The target is a DUF3617 family protein from Bdellovibrio sp.

Target sequence: MKTFMLILISVLSLAATKSKVKPTAATTALAAGQWHSEAHFKLNGIPMPPSDDKNCVTKEETKDVKKAIEESLARNDCKLITWVMKKETVDATVSCANDDFSADGTLKGTFSQKKYDLAGDIQGKHKLLGKARAHVKLTGEWIGECKQ

Starting minibinder: NKEFEEFLEEVDELVEENLDLPLPEIVFKALRALAEFRQGRGFSFREQMNQIEEVMEFTEEVAEEKRKEREENQ

A model of the two together, with the target as the first chain:
């Protein structure tokens, strides 16, 4: 179970707590500052109540989104398989496996300095759930500087 | 969290009532109950993921214990 949940957490790390280097291929990066994020997800068809978080993102955390995601994925037995980041879009795939769990996932959407809108689709097998599938919608909005 | 621990007591009863089902079906029912428990309670995404993991592990442990007890009492 830990690996499946950590895949979802790893996707959210982009929005809140990681990242040190700006991607050179993209024309925009996420702005440092206070962010309001929302996550909506279903697990095996069960709609979970949305989450609503406020997080401070530092300038260091905005510098290298891809590397931060790769490192977070690796800590969770996952690999980034494809990563395409153009202008203000991202399209990525991941693969995860350990003794108890295997899964593949996609993450697609848009981002800018002050906003992101991402959708994820993860499917796999888990010993306790059997087939496992999650759909996640992640949105975020910059709302100010952290000291406020 | 004391409210979540009280919710796990409801999961224990749910497992007892559904002990004849395959484990994945019991886990599915427990996760539906978790979604209902969360309504209006304002958990962060990380908290929600941790609760899913805890409910699944708790359900497995309780189901195994109750099946052993039922076999010993037959």
């Amino acid at each position: 179970m830990k690996t499946f949940m950590l895949i979802l957490i790893s996707v959210l790390s982009l929005a809140a707590t990681k990242s040190k280097v700006k991607p050179t291929a993209a024309t925009t990066a996420l702005a440092a500052g206070q962010w309001h994020s929302e996550a909506h997800f279903k697990l095996n068809g069960i709609p979970m109540p949305p989450s609503d978080d406020k997080n401070c993102v530092t300038k260091e955390e905005t510098k290298d989104v891809k590397k931060a995601i790769e490192e977070s994925l690796a800590r969770n037995d996952c690999k980034l398989i494809t990563w395409v980041m153009k202008k203000e879009t991202v399209d990525a795939t991941v693969s995860c496996a350990n003794d108890d769990f295997s899964a593949d996932g996609t993450l697609k959407g848009t981002f800018s300095q002050k906003k992101y809108d991402l959708a994820g689709d993860i499917q796999g097998k888990h010993k306790l759930l059997g087939k496992a599938r999650a759909h996640v919608k992640l949105t975020g909005e910059w709302i100010g500087e952290c000291k406020q | 969290n004391k409210e979540f621990e009280e919710f796990l007591e409801e999961v224990d009863e749910l497992v007892e009532e559904n002990l004849d089902l395959p484990l994945p079906e019991i886990v599915f029912k427990a996760l539906r109950a978790l979604a209902e428990f969360r309504q209006g309670r304002g958990f962060s995404f990380r908290e929600q993921m941790n609760q899913i993991e805890e409910v699944m592990e708790f359900t497995e442990e309780v189901a195994e214990e109750k099946r052993k007890e039922r076999e010993e009492n037959q």

Every structure and binding effect described here comes from computation rather than measurement.

## Position 53

We begin with E53H, and the modelled interface improves greatly. The glutamate, in the binder's third helix, rests against target K2, while histidine reaches both M1 and K2. Elsewhere, binder A35 meets target M48, the backbone of binder F43 hydrogen-bonds to that of target D52, and the backbone of binder F45 bonds to target D53. These distant gains suggest that the whole binder settles into a better position. This variant becomes the parent.

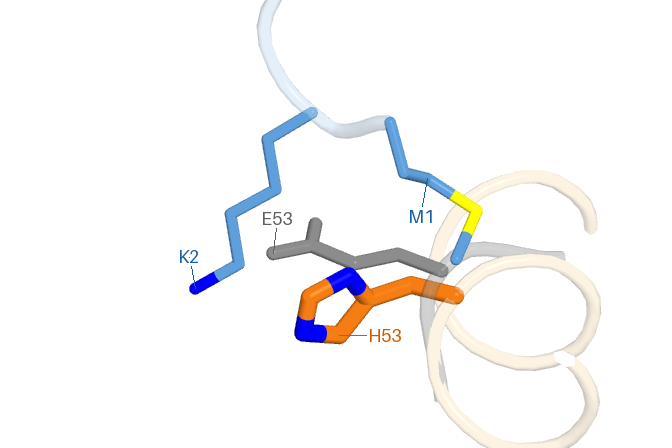
E53H beside target M1 and K2, with the old side chain in gray, the new one in orange and target residues in blue. Here and below, any dashes link polar atoms that lie close in one sampled model; the text goes by what most predictions agree on, which may be fewer bonds.

## Position 50

N50A is expected to hurt. The asparagine, also in helix 3, only grazes target M5, and alanine has no lasting contact. Two recent gains disappear: binder A35 against target M48, and the backbone bond between binder F43 and target D52. The effect may therefore be indirect, and we keep the parent.

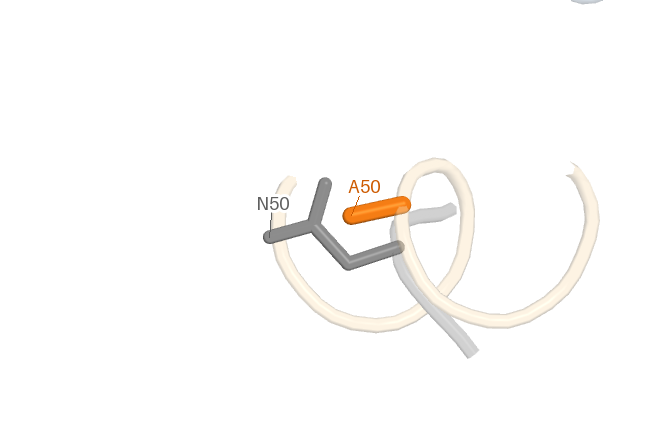
N50A, with no target residue near enough to be drawn.

## Positions 28 and 52

F28Q/I52V brings a large predicted loss. In helix 2, the binder's phenylalanine lies against target N44 and I46; glutamine instead hydrogen-bonds to N44, including its backbone. In helix 3, isoleucine touches target F41 and M48, whereas the shorter valine leaves both for M5. Binder A35, F43 and F45 also lose contacts. Giving up hydrophobic coverage is a plausible cause, though this variant cannot tell us which substitution matters more.

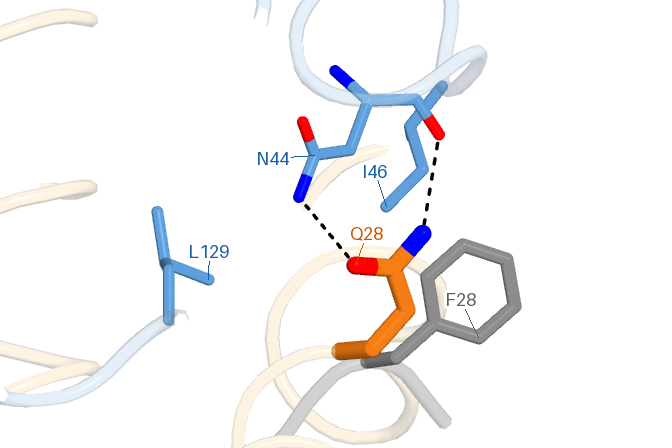
F28Q with target N44, I46 and L129.

## Position 45

With F45L, predicted binding is essentially unchanged. The binder's ring, in helix 3, contacts target L8, I9, L12, A39, F41 and S51. Leucine retains L12 and S51, along with the backbone hydrogen bond to target D53, while binder M49 loses target F41. A smaller hydrophobic side chain apparently suffices, despite its shorter reach. With nothing gained, F45 stays.

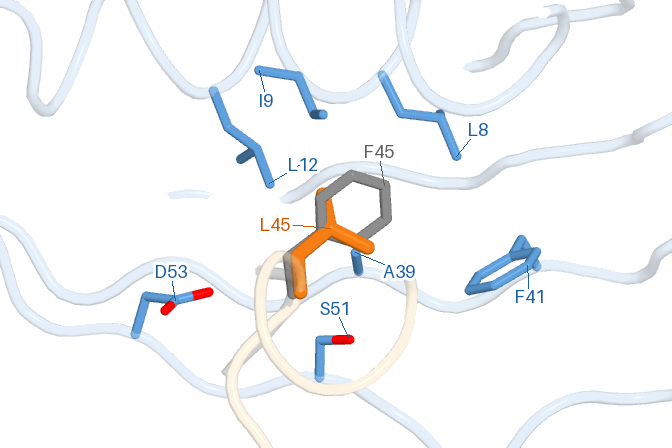
F45L among target L8, I9, L12, A39, F41, S51 and D53.

## Positions 24 and 38

The P24K/R38K variant is predicted to bind much more weakly. Both positions are in helix 2. Proline nestles against target L129 and G130, and its replacement keeps only L129. At 38, lysine actually does more than arginine, contacting target M48 and P49 instead of just brushing P49. But binder F28 loses target N44, and the backbone bond from binder F43 to target D52 goes. Perhaps the rigid proline helps seat the helix, although its role is not isolated.

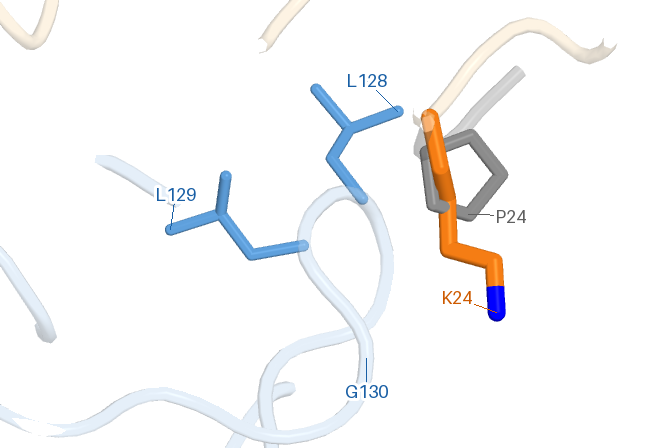
P24K beside target L128, L129 and G130.

## Positions 31 and 32

For L31W/R32K, the modelled interface deteriorates sharply. In the parent, these helix 2 neighbours touch target L129 and I46, respectively. The variant cannot be placed reliably on the target, so we have no new contacts to read. Tryptophan may be too bulky here, but the lysine could also contribute.

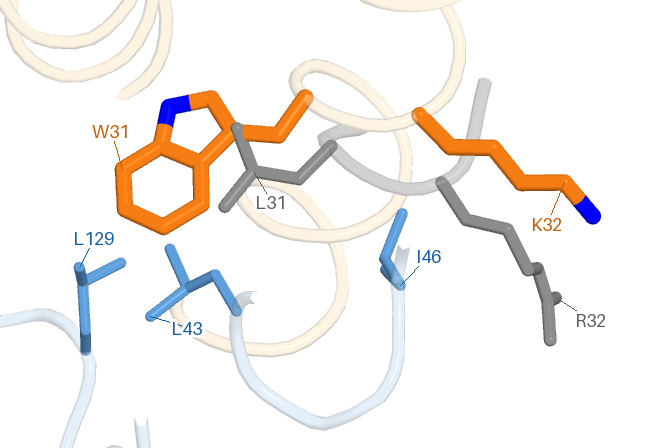
L31W/R32K near target L43, I46 and L129.

## Positions 31 and 60

L31V/E60G gives a predicted gain. Where leucine touches target L129, valine contacts I46 and M48, so a compact, branched side chain now meets the hydrophobic residues of a different target loop. In helix 3, glutamate lies against target L128, which glycine hardly reaches. Valine may fit better, or removing a charge beside a leucine may help; we cannot separate the two. Both substitutions join H53 in the new parent.

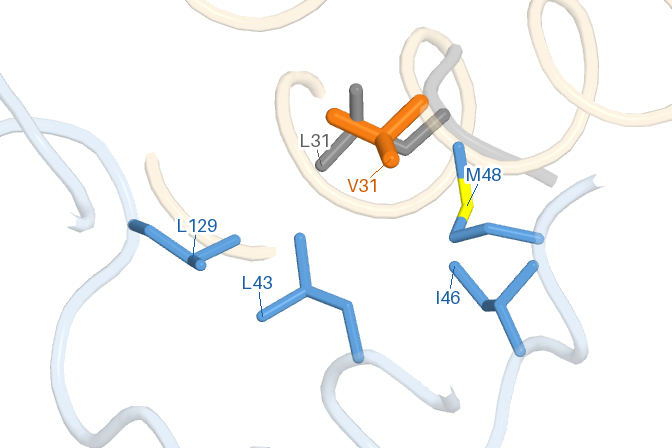
L31V with target L43, I46, M48 and L129.

## Position 28

F28Q, now on its own, makes little predicted difference. Like phenylalanine, glutamine contacts target I46, and it hydrogen-bonds to target N44, where the ring simply rested. Binder H53 loses target M1. An amide seems a reasonable match for this partly polar spot. That points toward I52V, or the combination, as the source of the earlier loss, with the caution that the parent has since changed. We retain F28.

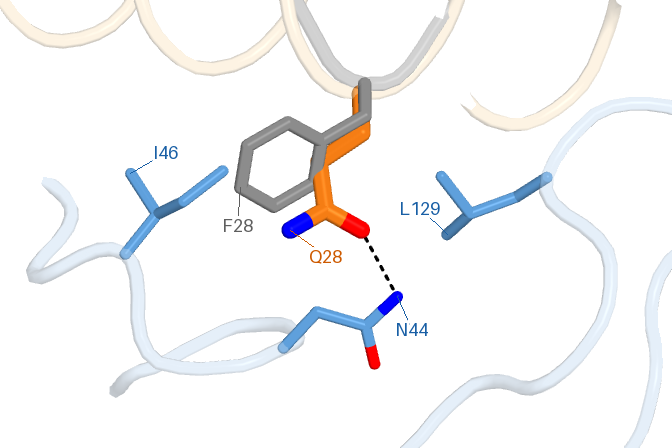
F28Q next to target N44, I46 and L129.

## Position 50 again

Applied to this parent, N50A leaves the modelled interface about as good as before. Neither asparagine nor alanine makes a persistent contact with the target. The earlier penalty thus seems to depend on the surrounding design, perhaps on how it sits against the target. The substitution is not carried forward.

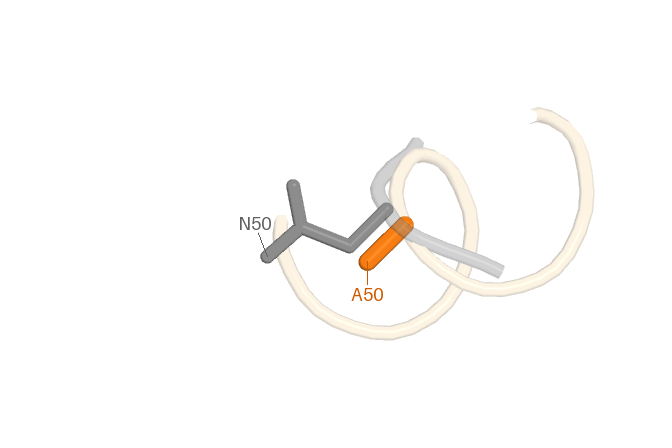
N50A, with no target residue within drawing distance.

## Back to positions 31 and 32

V31L/R32E is expected to hurt substantially. The restored leucine returns to target L129, giving up valine's contacts with I46 and M48. Glutamate at 32 still touches target I46, as arginine does, but reverses the charge. Binder R38 gains target P49, while binder Q48 loses target F41. The result fits a preference for valine at 31, though the charge reversal may share the blame.

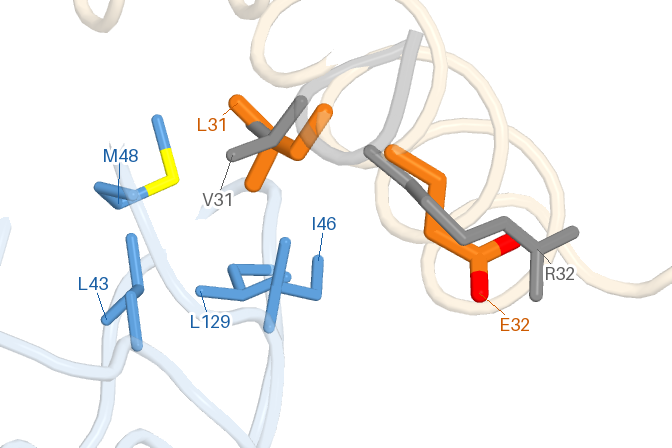
V31L/R32E with target L43, I46, M48 and L129.

## Positions 32 and 43

R32E/F43Y produces a predicted loss. This time the glutamate only skims target I46, perhaps because it offers less hydrocarbon chain than arginine. Tyrosine, in the binder loop between helices 2 and 3, preserves the backbone-to-backbone bond with target D52. Binder Q48 gains a hydrogen bond to target S51, yet the variant still falls short. Suspicion falls on R32E, common to this variant and the previous one, but it appears alone in neither.

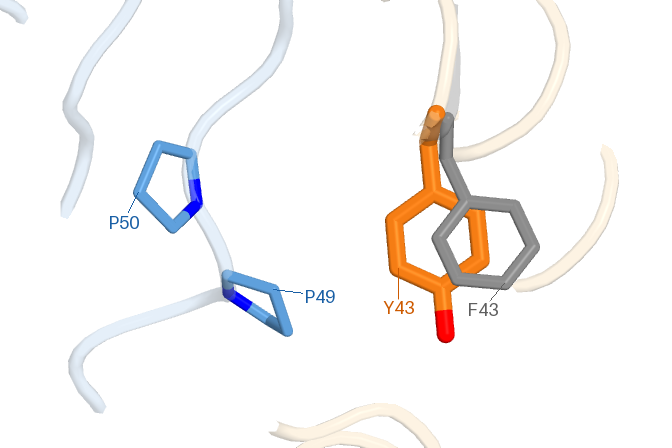
F43Y near target P49 and P50.

## Positions 23 and 41

Next is L23M/R41E, with no appreciable change in predicted binding. Leucine and methionine at binder position 23 both make only glancing contact with target L128. The loop arginine forms a salt bridge with target E38 and lies against P50; glutamate loses the bridge and merely brushes P49 and P50. The bridge appears dispensable here, possibly because water competes well for charges at the edge of an interface. The parent stands.

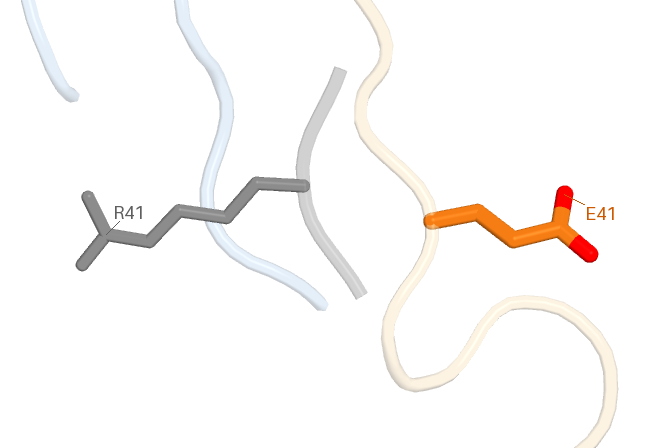
R41E, with the old binder laid onto the new pose and no target residue close enough to show.

## Positions 24 and 45

With P24L/F45M, the modelled interface deteriorates badly. The parent's proline contacts target L129 and G130, while its phenylalanine meets target L8, A39, F41 and S51 and bonds through its backbone to D53. No trustworthy binding arrangement emerges for the variant. Position 45 tolerated leucine earlier, and both variants replacing P24 fare poorly, so proline may be the greater loss. Still, flexible methionine need not behave like leucine.

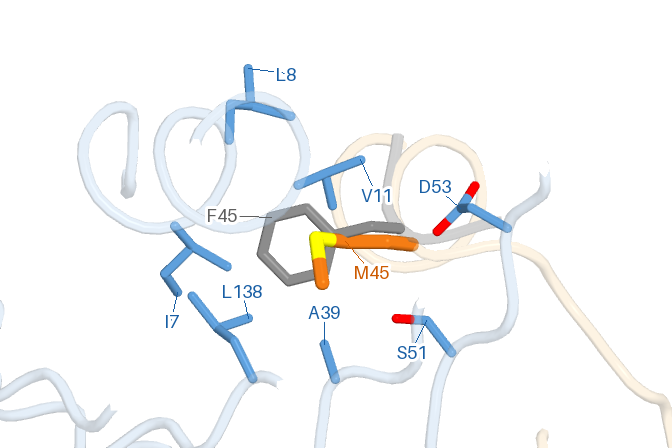
F45M, with the variant laid onto the earlier design's pose, near target I7, L8, V11, A39, S51, D53 and L138.

## Position 35

A35V alone causes a large predicted loss. The alanine, in helix 2, sits against target M48. Valine touches both M48 and I46, but binder V31 loses target I46 and binder Q48 loses target F41. The likely explanation is that the extra methyl groups crowd a close fit and displace other contacts. Adding hydrophobic surface is of little use without room for it.

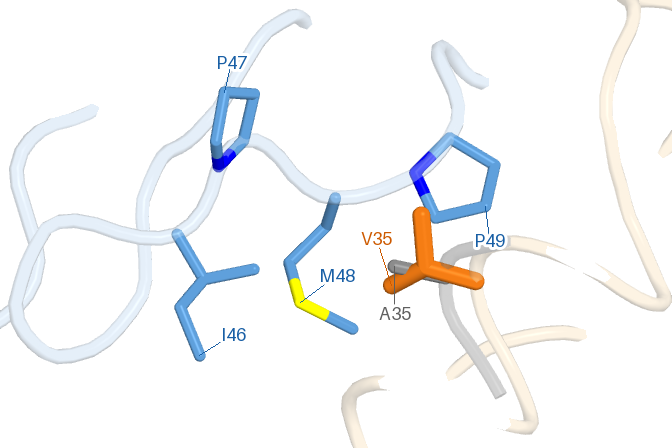
A35V against target I46, P47, M48 and P49.

## Positions 48 and 60

Q48Y/G60Q is predicted to bind far more weakly. The parent's Q48, in helix 3, does two jobs: it lies against target F41 and P49, and it hydrogen-bonds to the backbone of P49. Binder G60 scarcely meets target L128. The variant's placement is too uncertain to assign contacts. A large tyrosine might struggle to reproduce glutamine's fit and bonding geometry, but an effect from position 60 remains possible.

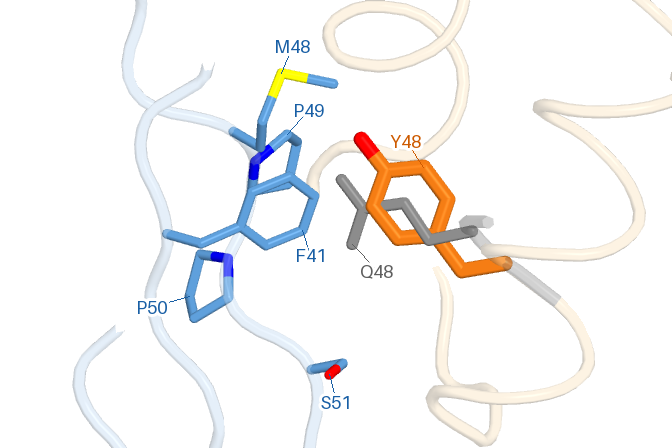
Q48Y with target F41, M48, P49, P50 and S51.

## Positions 28 and 31

F28T/V31F is expected to hurt severely. Threonine keeps target I46 but loses N44, and the new ring at 31 contacts target L43 in place of I46 and M48. Along helix 2, binder P24, V27 and A35 lose target G130, L128 and M48, respectively. New contacts from binder L23, R38 and I52 do not compensate. As with tryptophan earlier, bulk at 31 may unseat the helix, though again a second substitution clouds the inference.

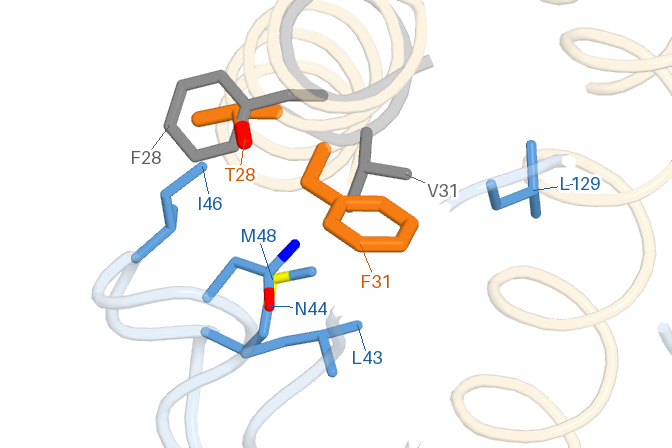
F28T/V31F among target L43, N44, I46, M48 and L129.

## Positions 28 and 53

Predicted binding holds steady with F28M/H53Y. Methionine keeps phenylalanine's contacts with target N44 and I46 and adds L43 and L129. Tyrosine touches target M1 and K2 but lacks histidine's hydrogen bond to the M1 backbone. Binder L34 gains target M48, while binder P24, V27 and V31 each lose a contact. Both positions may be accommodating, or the effects may cancel. Neither substitution is adopted.

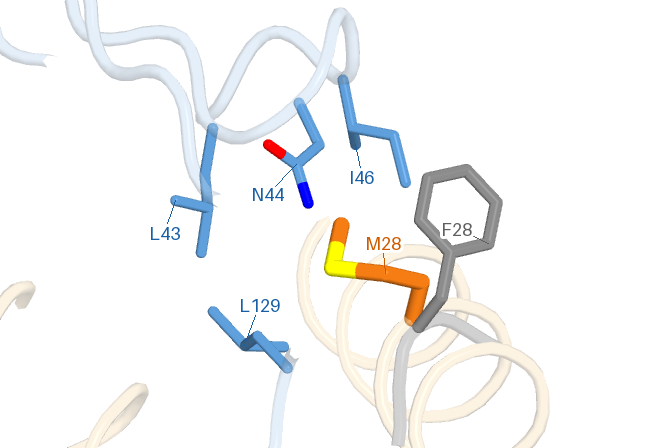
F28M with target L43, N44, I46 and L129.

## Position 57

Under E57K, the modelled interface deteriorates. The glutamate, in helix 3, lightly touches target M1 and L128, and lysine keeps only the faint L128 contact. Neighbouring binder M56 loses target L129. Such small changes explain little, although a positive charge may be less welcome near the target's amino terminus and K2. We keep E57.

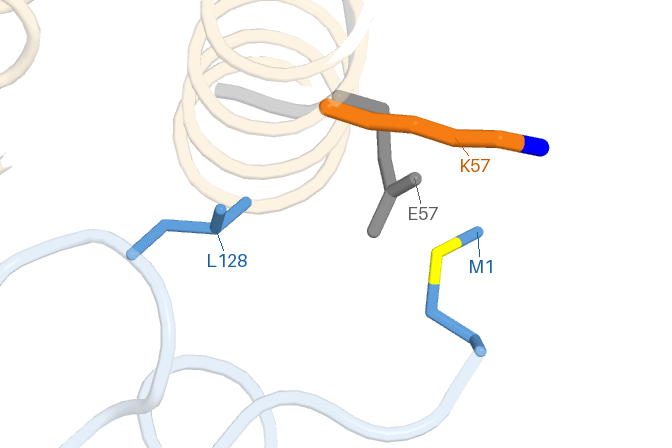
E57K near target M1 and L128.

## Position 35 again

The A35T variant is predicted to bind much more weakly. Threonine preserves alanine's contact with target M48, but binder V31 loses target I46, just as with A35V, and binder P24 loses target G130. Threonine and valine differ in polarity but share a branched shape, so their common outcome suggests a shortage of space.

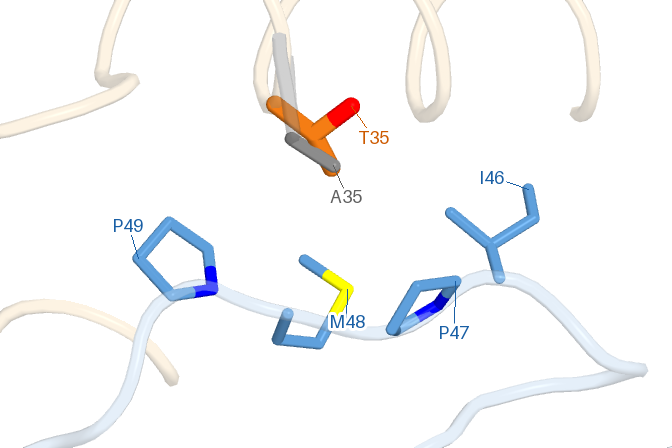
A35T beside target I46, P47, M48 and P49.

## The resulting design

The best design overall carries L31V/E53H/E60G. It is predicted to bind much more tightly than the starting minibinder, and its interface is modelled with confidence.

Final sequence: NKEFEEFLEEVDELVEENLDLPLPEIVFKAVRALAEFRQGRGFSFREQMNQIHEVMEFTGEVAEEKRKEREENQ

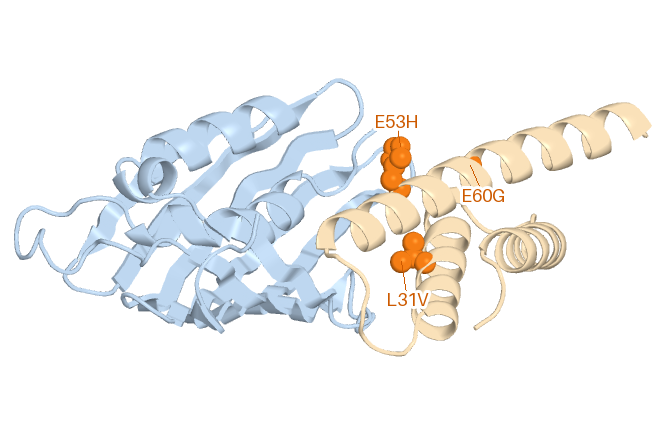
The whole final complex, with the target in pale blue, the binder in pale orange and side chains that differ from the start as orange spheres.

So what does this target want? The predictions favor a close, largely hydrophobic fit from two helices. In binder helix 2, compact V31 and small A35 meet the target's I46 and M48 loop, with R32 alongside, while P24 and V27 cover target L128 to G130. Position 28 is more forgiving and accepts phenylalanine or glutamine.

In helix 3, binder F45, M49 and I52 gather around target F41, with leucine tolerated at 45, and M56 reaches target H126 and L129. The favored polar partners are binder Q48 and H53, which bond to the backbone at target P49 and M1, while the binder's own backbone at 43 and 45 engages target D52 and D53. The salt bridge from binder R41 appears optional.

The clearest things to avoid, according to single substitutions, are a branched side chain at binder position 35 and lysine at 57. Paired substitutions argue more tentatively against large rings at 31 or 48, glutamate at 32, shortening I52 and replacing P24. Above all, the predictions favor side chains that fit the available space while leaving their neighbours' contacts intact.